A binder for this site on PTS sugar transporter subunit IIA faces a mixed surface, where greasy side chains from loops and helices lie among acids and bases. The chemical problem is to cover the nonpolar parts while leaving each charge a partner or access to water. All structures and changes in binding here are predicted rather than measured.

Target sequence: MDEKIEEVFHDVLLLSDIKTKEEVIKKMSDYLLDKGYITDEYYLATIERETIFPTGLPTKPIGTAIPHSEAENVVKPAVILAVLNNTVKFSDMSNRENEIDVGIVFLMALKGENNQINYLRNIADFCKEEENVLKIYNSKCKKEAMVIFSEEILMQST

Starting binder, a 72-residue minibinder: MKEKLLKLLASIIKKAENKGLKEYLERAYDKVNNNDLSRSNMMILAAEVIVALKFVDLDLKKEFREKYEKIV

Co-folded model of the target and the binder:
């Protein structure tokens, strides 16, 4: 039997002057689409899902979000992190009438349920701690944020 | 799995006191009930429910997680 573990692509985008959640999700989706990780339908499916099941988390000092869509829109697995120089509004996951100022966005394009469950848990646990959110948000370059992502979110999944 | 997850969601919905959380859980229930979700998509939805509970109601999170682990 094939014991190959599906490898997940990771990257960090530092984004400026983003105005809306649709814009940040679009830029992150275009990045993955250009690299062949998602289908053409991924962006609209993710926006539709975000409307019904928002992913904003009321973390401190700024909010986080974990937009994603179902596996059928994913070609190869990827999770990428956007760090904004500002914040944009996402609806609160557990109260769509409440808006959260989000500065950190994880776009998850995953196929296996174990991967998705592990990433959701690890991201939520990491971002619950204010010091962790601050470390990511204050990152000065892609490499710095990538180290935090790799060592503190990915390494906790076992 | 579908029927057990629906029963668990219904039980948690009855106990939820936060209005936003209750409405979120009702949407989750409706998605499972009204769609033919794959096993993977049901498991992901359950993980999202646990995340939502983590930020709103830790007692319900513990109950949901413990009972959900018996389903999978």
């Amino acid at each position: 039997m094939d014991e190959k573990i599906e490898e997940v692509f990771h990257d960090v985008l530092l984004l400026s002057d983003i105005k809306t959640k649709e814009e940040v999700i679009k830029k992150m989706s275009d990045y993955l689409l250009d690299k062949g990780y998602i289908t053409d339908e991924y962006y609209l499916a993710t926006i539709e899902r975000e409307t019904i099941f928002p992913t904003g988390l009321p973390t401190k000092p700024i909010g986080t979000a974990i937009p994603h869509s179902e596996a059928e829109n994913v070609v190869k697995p990827a999770v990428i992190l956007a760090v904004l120089n500002n914040t944009v509004k996402f609806s609160d996951m557990s109260n769509r009438e409440n808006e959260i100022d989000v500065g950190i966005v994880f776009l998850m394009a995953l196929k296996g349920e174990n991967n998705q469950i592990n990433y959701l848990r690890n991201i939520a646990d990491f971002c619950k701690e204010e010091e962790n959110v601050l470390k990511i948000y204050n990152s000065k370059c892609k490499k710095e944020a990538m180290v935090i992502f790799s060592e503190e979110i990915l390494m906790q999944s076992t | 799995m579908k029927e057990k997850l629906l029963k668990l969601l219904a039980s948690i919905i009855k106990k939820a006191e936060n209005k936003g959380l209750k409405e979120y859980l009702e949407r989750a229930y409706d998605k499972v009930n009204n769609n033919d979700l794959s096993r993977s998509n049901m498991m992901i939805l359950a993980a999202e429910v646990i995340v939502a509970l983590k930020f709103v109601d830790l007692d319900l999170k513990k109950e949901f997680r413990e009972k959900y682990e018996k389903i999978v």

The binder's second helix lies along the target's Phe53 and the loop from Met93 to Arg96. Its third helix runs past the target's His68 and the helix from Glu113 to Lys128. Every swap is in the binder, and the starting design is the first running best.

Trial 1 examines binding for Leu21→Phe + Asn41→Gly + Ala47→Tyr, and the predicted result is rough parity with the running best. Tyr47 reaches beyond the target's Ile117 to Leu120 and Arg121. Meanwhile Gly41 nearly loses touch with the target's Glu70, and the binder's Lys31 loses its salt bridge there. Gains and losses may cancel, and the swaps are not kept.

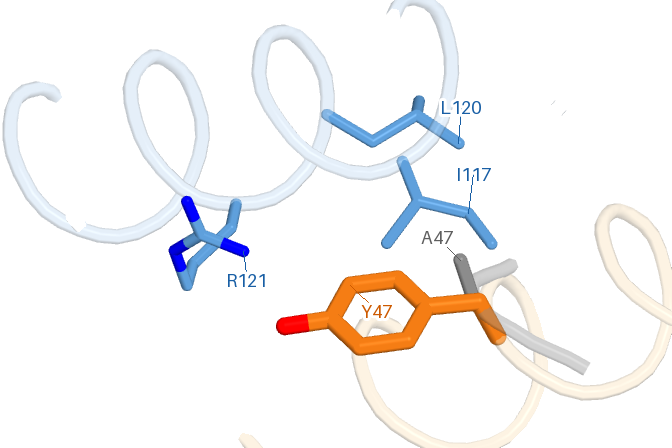
Ala47→Tyr, with the old side chain in gray, the new one in orange, and the target's Ile117, Leu120 and Arg121 in blue. Here and below, any dashes link polar atoms that lie close in one sampled model; a bond that most other predictions lack is treated as absent in the text.

In trial 2, Arg27→Ala + Ala28→Ser + Val56→Ile is predicted to give a weaker binder than the running best. Arg27, on the second helix, hydrogen-bonds to the backbone of the target's Ile52 and rests against Phe53 and Arg96. Alanine keeps only the Phe53 contact, and Ile56's closer fit to the target's Ser94 apparently cannot compensate.

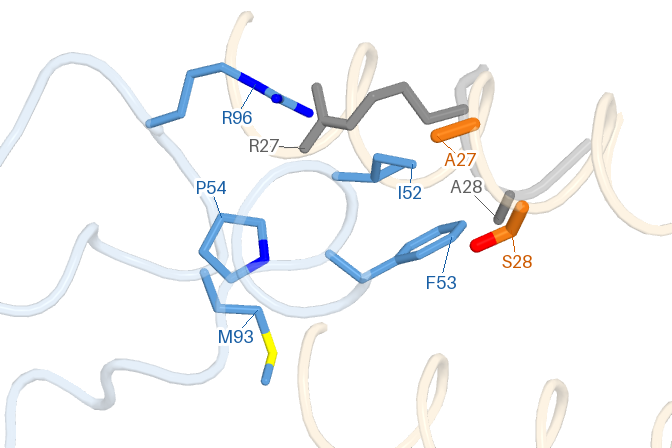
Arg27→Ala + Ala28→Ser beside the target's Ile52, Phe53 and Arg96.

For trial 3, the model estimates that Leu21→Asn + Arg27→Phe diminishes binding. Phe27 still meets the target's Phe53 and Arg96 but has no side-chain donor for Ile52. Asn21 also loses the backbone-to-backbone hydrogen bond with the target's Ser94. Either missing bond could matter.

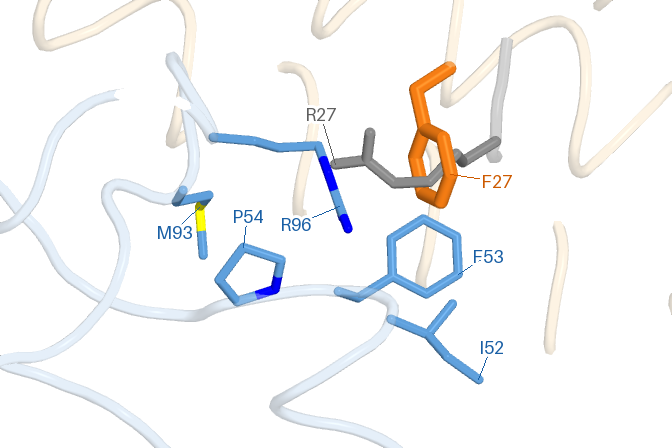
Arg27→Phe with the target's Ile52, Phe53 and Arg96.

Trial 4 tests Arg27→Ala + Ile44→Lys, and the computed result is a large loss relative to the running best. The variant cannot be placed reliably, so its contacts are unknown. Ile44, on the third helix, had rested against the target's Gln116. Burying a charge there plausibly adds to the cost of removing Arg27.

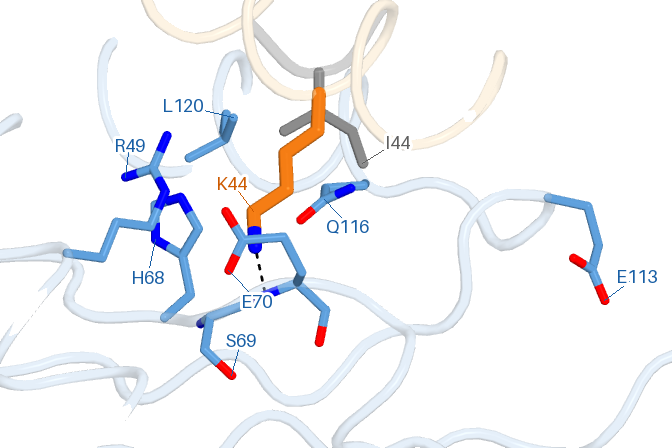
Ile44→Lys shown with the target's His68, Gln116 and Leu120.

Versus the running best, trial 5's Ala28→Lys + Asn41→Ile + Glu48→Gln variant is expected to be much the weaker binder. Again no dependable structure emerges. Glu48, midway along the third helix, had formed a salt bridge with the target's Arg49 and a hydrogen bond with His68. Neutralizing it is one suspect, as is the long Lys28 near the target's Phe53.

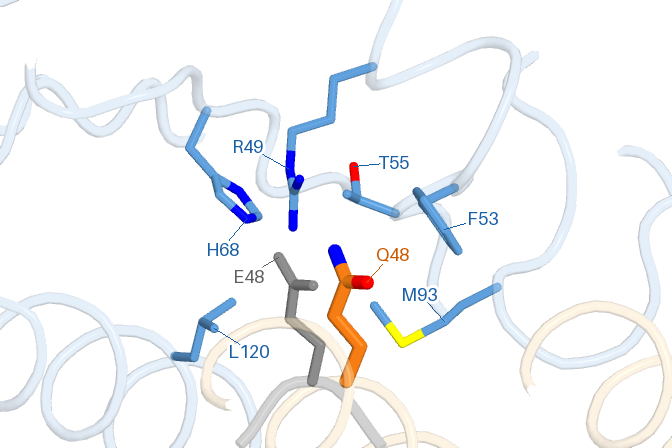
Glu48→Gln shown with the target's Arg49, Phe53 and His68.

In trial 6, the model estimates that Lys31→Leu + Glu48→Arg + Val51→Glu sharply diminishes binding. With no trustworthy placement, only the old contacts offer clues. Arg48 would face the target's like-charged Arg49, and Leu31 cannot pair with the target's Glu70. Glu51 would bring an acid into valine's greasy niche among the target's Leu57, Met93, Leu120 and Ala124.

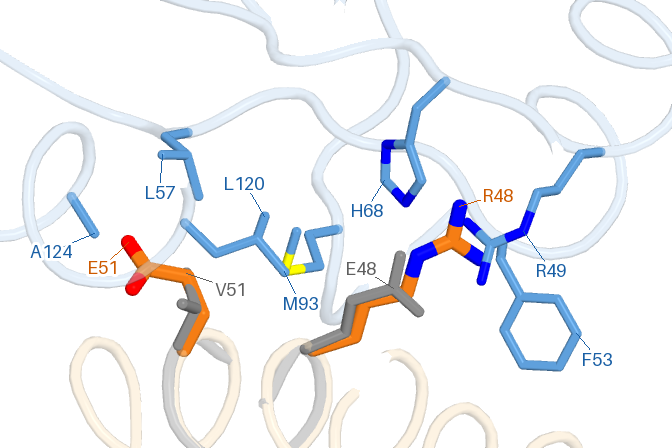
Glu48→Arg + Val51→Glu laid onto the earlier design's pose, near the target's Arg49, His68, Met93 and Leu120.

Trial 7 examines Tyr24→Met + Lys31→Arg + Ile44→Leu, and the predicted result is a gain over the running best. Leu44 keeps the target's Gln116 and adds His68, Arg31 preserves lysine's contacts, and Met24 only grazes the target's Phe53 and Met93, which tyrosine had covered. Elsewhere, the binder's Glu23 now pairs with the target's Arg96, and the binder's Leu45 meets Phe53. The helices may seat better, though no single swap can be credited. All three carry forward.

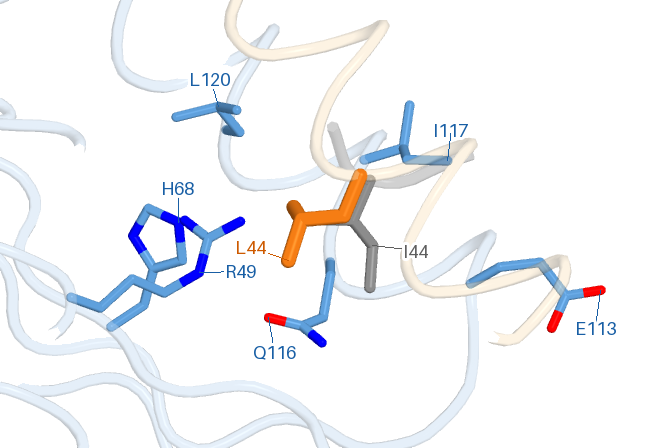
Ile44→Leu among the target's His68, Gln116 and Leu120.

Against this new running best, trial 8's Gly20→Ala + Leu21→Met + Arg27→Glu variant is predicted to bind far more weakly. Glu27 turns a like-charge encounter with the target's Arg96 into a salt bridge, but the binder's Glu23 loses its own. Hydrogen bonds to the target's Ile52 and Ser94 also disappear, which probably outweighs the charge match.

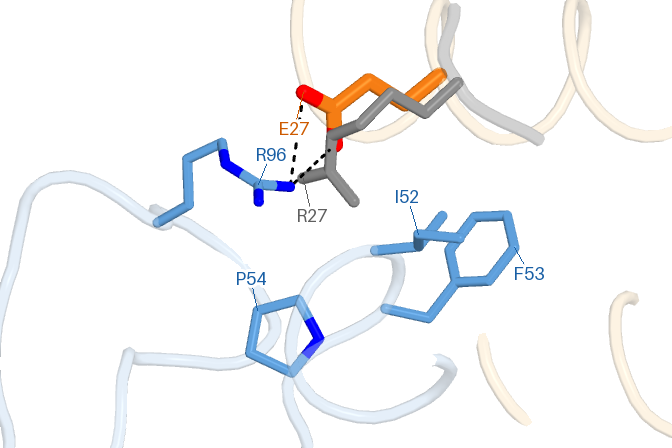
Arg27→Glu near the target's Ile52, Phe53 and Arg96.

For trial 9, the model estimates that Arg31→Tyr + Ser40→Asp boosts binding. Tyr31, on the second helix, lies against the target's Ile52 and Phe53, exchanges the Glu70 salt bridge for a hydrogen bond, and removes a positive charge from beside Arg49. Asp40 presses against the target's Glu113 despite their like charges. Tyrosine offers the easier explanation but is not tested alone. Both swaps join the running best.

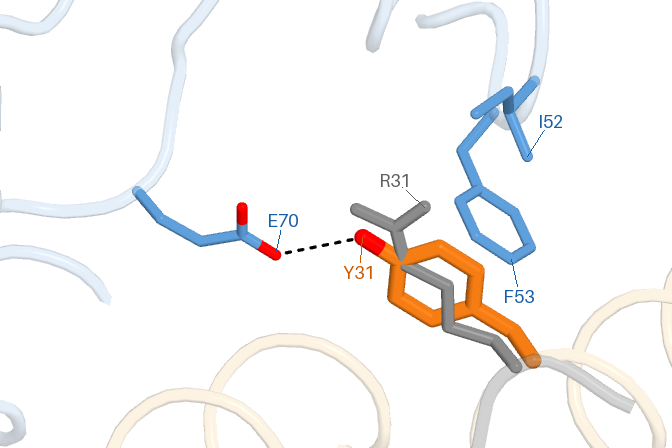
Arg31→Tyr with the target's Ile52, Phe53 and Glu70.

Trial 10 tests Leu21→Ile + Leu45→Tyr + Glu48→Asp, and the computed result is a loss relative to the running best. Asp48 keeps its bonds to the target's Arg49 and His68, as Ile21 does to the target's Ser94. Tyr45 gains a hydrogen bond to the target's Glu70, while the binder's Tyr31 lets go of both Glu70 and Ile52. The tyrosines may compete for one spot.

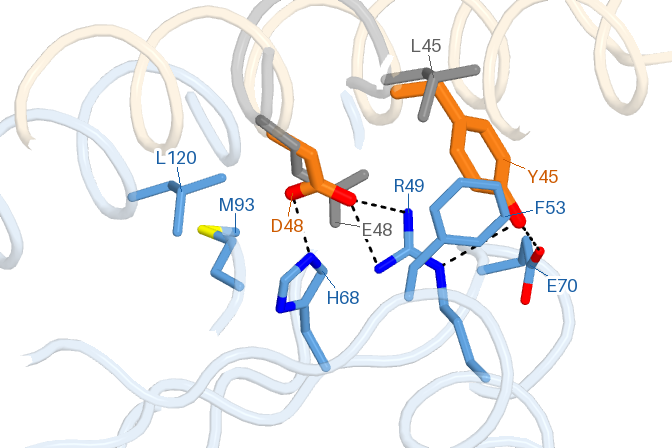
Glu48→Asp + Leu45→Tyr beside the target's Arg49, Phe53, His68 and Glu70.

Versus the running best, trial 11's Arg27→Lys + Glu48→His + Phe55→Lys variant is modelled as much the weaker binder. Phe55, late in the third helix, spans the target's Leu57, Pro58, Thr59 and Lys128, whereas lysine retains only Pro58. His48 loses the bonds to the target's Arg49 and His68, and Lys27 misses the target's Ile52 backbone despite keeping its charge. Each could contribute.

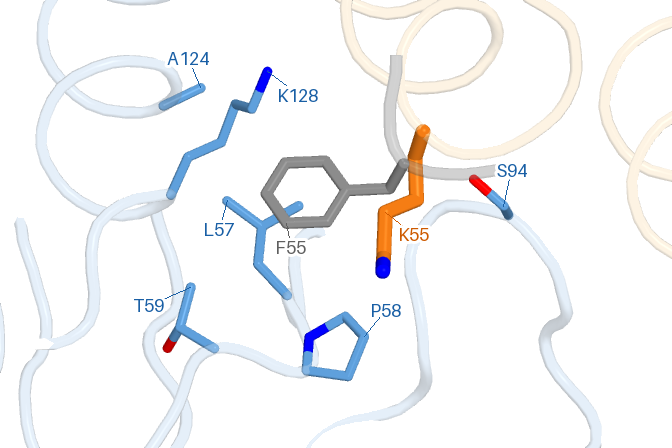
Phe55→Lys near the target's Leu57, Pro58, Thr59 and Lys128.

In trial 12, the model estimates that Lys4→Glu + Ala28→Val + Met43→Glu leaves binding about unchanged. Position 4, on the first helix, has no lasting contact either way. Val28 fits more closely against the target's Phe53, while Glu43 largely gives up methionine's hold on the target's Glu113 and Ile117. These effects may offset each other, and the running best stands.

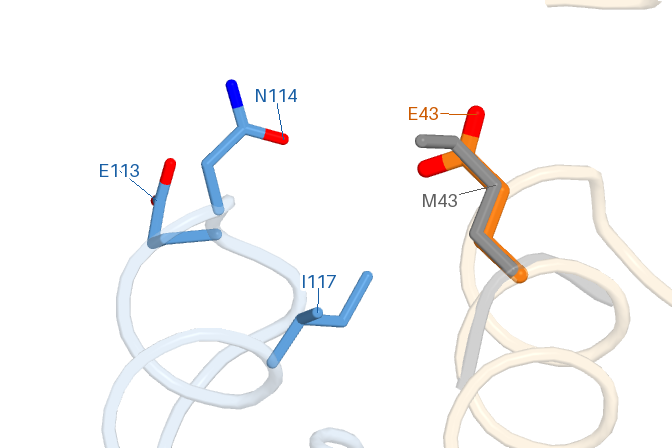
Met43→Glu with the target's Glu113, Asn114 and Ile117.

Trial 13 examines Leu45→Arg + Phe55→Leu, and the predicted result is a large loss relative to the running best. Arg45 still touches the target's Phe53 but brings positive charge close to Arg49. Leu55, like lysine before it, retains only the target's Pro58, suggesting that this patch needs the breadth of a ring as well as greasiness.

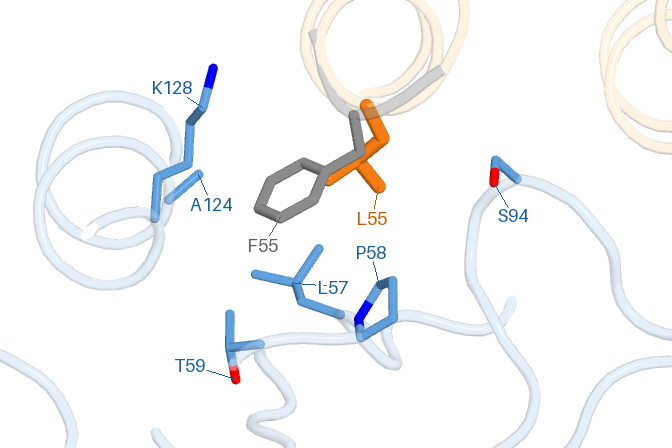
Phe55→Leu beside the target's Leu57, Pro58, Thr59 and Lys128.

In trial 14, Glu23→Met + Met24→Gln + Arg27→Met is expected to give a weaker binder than the running best. Gln24 adds a hydrogen bond to the backbone of the target's Arg96. That seems too little to replace Glu23's salt bridge with Arg96 and Arg27's bond to the target's Ile52, neither of which methionine reproduces.

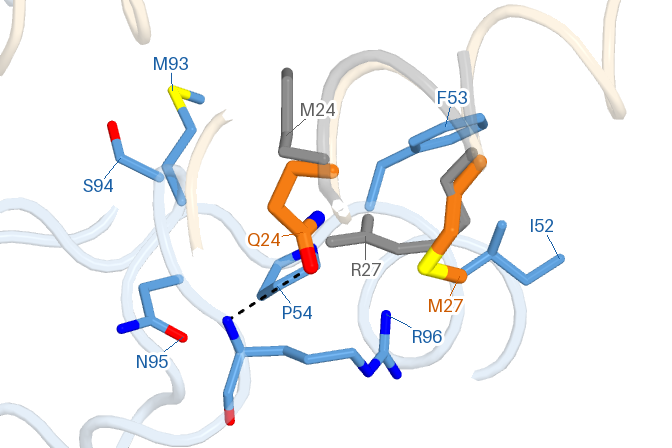
Arg27→Met + Met24→Gln with the target's Ile52, Ser94 and Arg96.

For trial 15, the model estimates that Asp40→Ser + Glu48→Asp + Lys54→Asp makes little difference to binding. The shorter Asp48 still reaches the target's Arg49 and His68. Position 54 trades a salt bridge with the target's Asp125 for one with Lys128, though it now shares Asp125's charge. Ser40 replaces a like-charge approach to the target's Glu113 with a backbone hydrogen bond. The swaps are not kept.

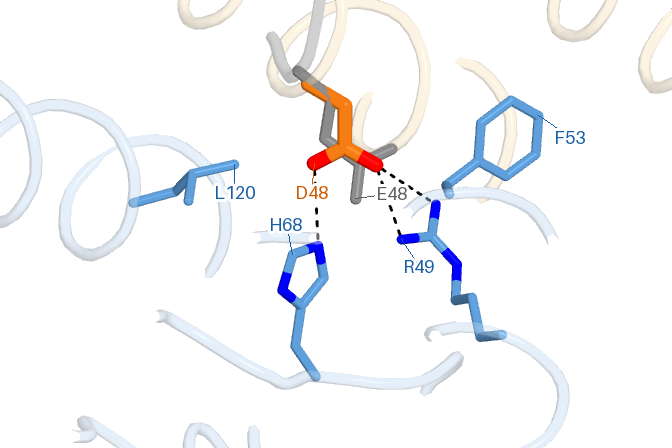
Glu48→Asp near the target's Arg49 and His68.

Trial 16 tests Gly20→Glu + Met24→Phe + Leu45→Tyr, and the computed result is a loss relative to the running best. Phe24 covers the target's Phe53, Met93 and Ser94, yet the binder's Leu21 and Ala52 lose their backbone hydrogen bonds to Ser94. Tyr45 again reaches the target's Glu70 as the binder's Tyr31 leaves the target's Ile52. The extra bulk may unseat existing contacts.

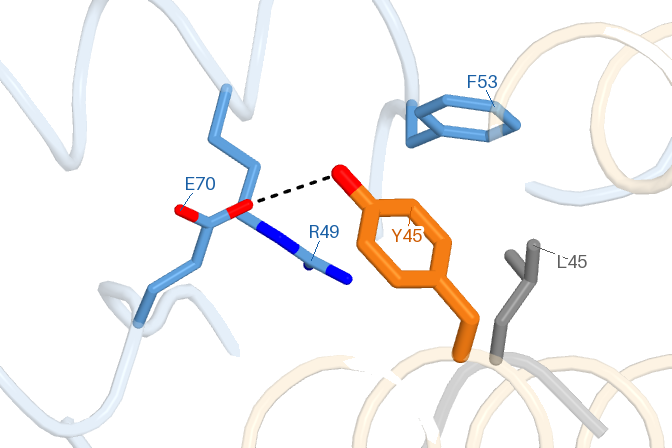
Leu45→Tyr among the target's Arg49, Phe53 and Glu70.

Versus the running best, trial 17's Arg39→Tyr + Val51→Met + Lys54→Asn variant is predicted to be the weaker binder. Met51 keeps valine's contacts and adds the target's Leu57, while Tyr39 has no lasting partner. Asn54 loses the salt bridge to the target's Asp125 and only brushes Lys128. That is the likeliest visible cost, though crowding by Met51 remains possible.

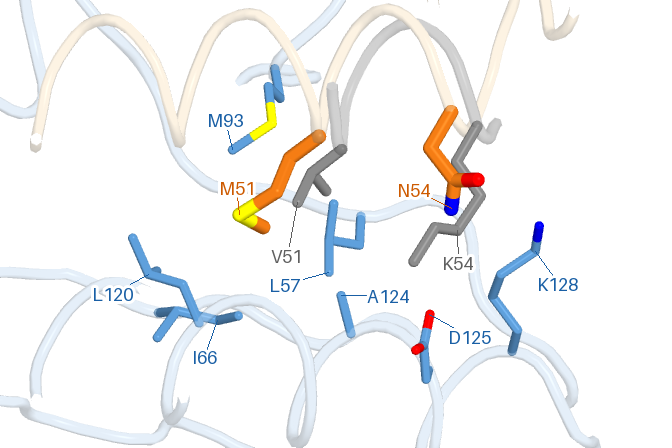
Val51→Met + Lys54→Asn with the target's Leu57, Met93, Asp125 and Lys128.

The overall best is the design from trial 9, carrying Tyr24→Met + Lys31→Tyr + Ser40→Asp + Ile44→Leu. Its complex is modelled with confidence, and it is predicted to bind far better than the start.

Final sequence: MKEKLLKLLASIIKKAENKGLKEMLERAYDYVNNNDLSRDNMMLLAAEVIVALKFVDLDLKKEFREKYEKIV

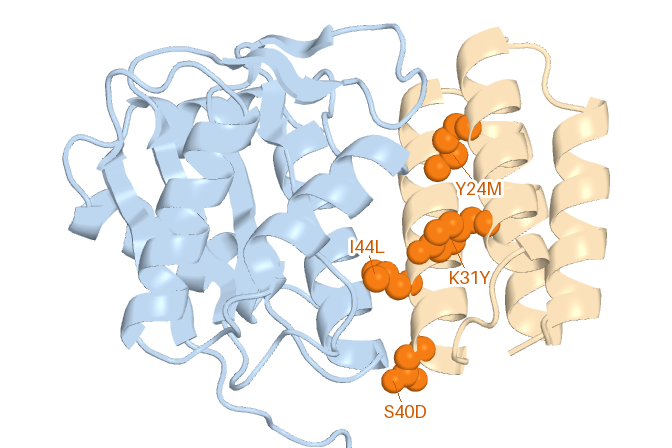
The whole final complex, with the target in pale blue, the binder in pale orange, and side chains that differ from the start as orange spheres.

Because swaps come in groups, the preferences of single positions are inferences. On the binder's third helix, the predictions favor an acid at 48 for the target's Arg49 and His68, with either glutamate or aspartate able to reach. Around it they favor nonpolar side chains: Leu44 against the target's His68 and Gln116, Leu45 against its Phe53, Val51 in its Met93 and Leu120 niche, and Phe55 across its Leu57 to Thr59 loop. Binder position 54 appears to accept either charge, provided it finds a salt bridge.

On the second helix, they favor Arg27 for the target's Ile52 backbone, Tyr31 for its Ile52, Phe53 and Glu70, and Glu23 for its Arg96, with the backbone bonds to its Ser94 left intact. They disfavor replacing the binder's Arg27, removing the acid at 48 or the ring at 55, putting tyrosine at 45, and placing charge at 44, 45 or 51. Extra contact bought at the cost of existing hydrogen bonds tends not to improve predicted binding.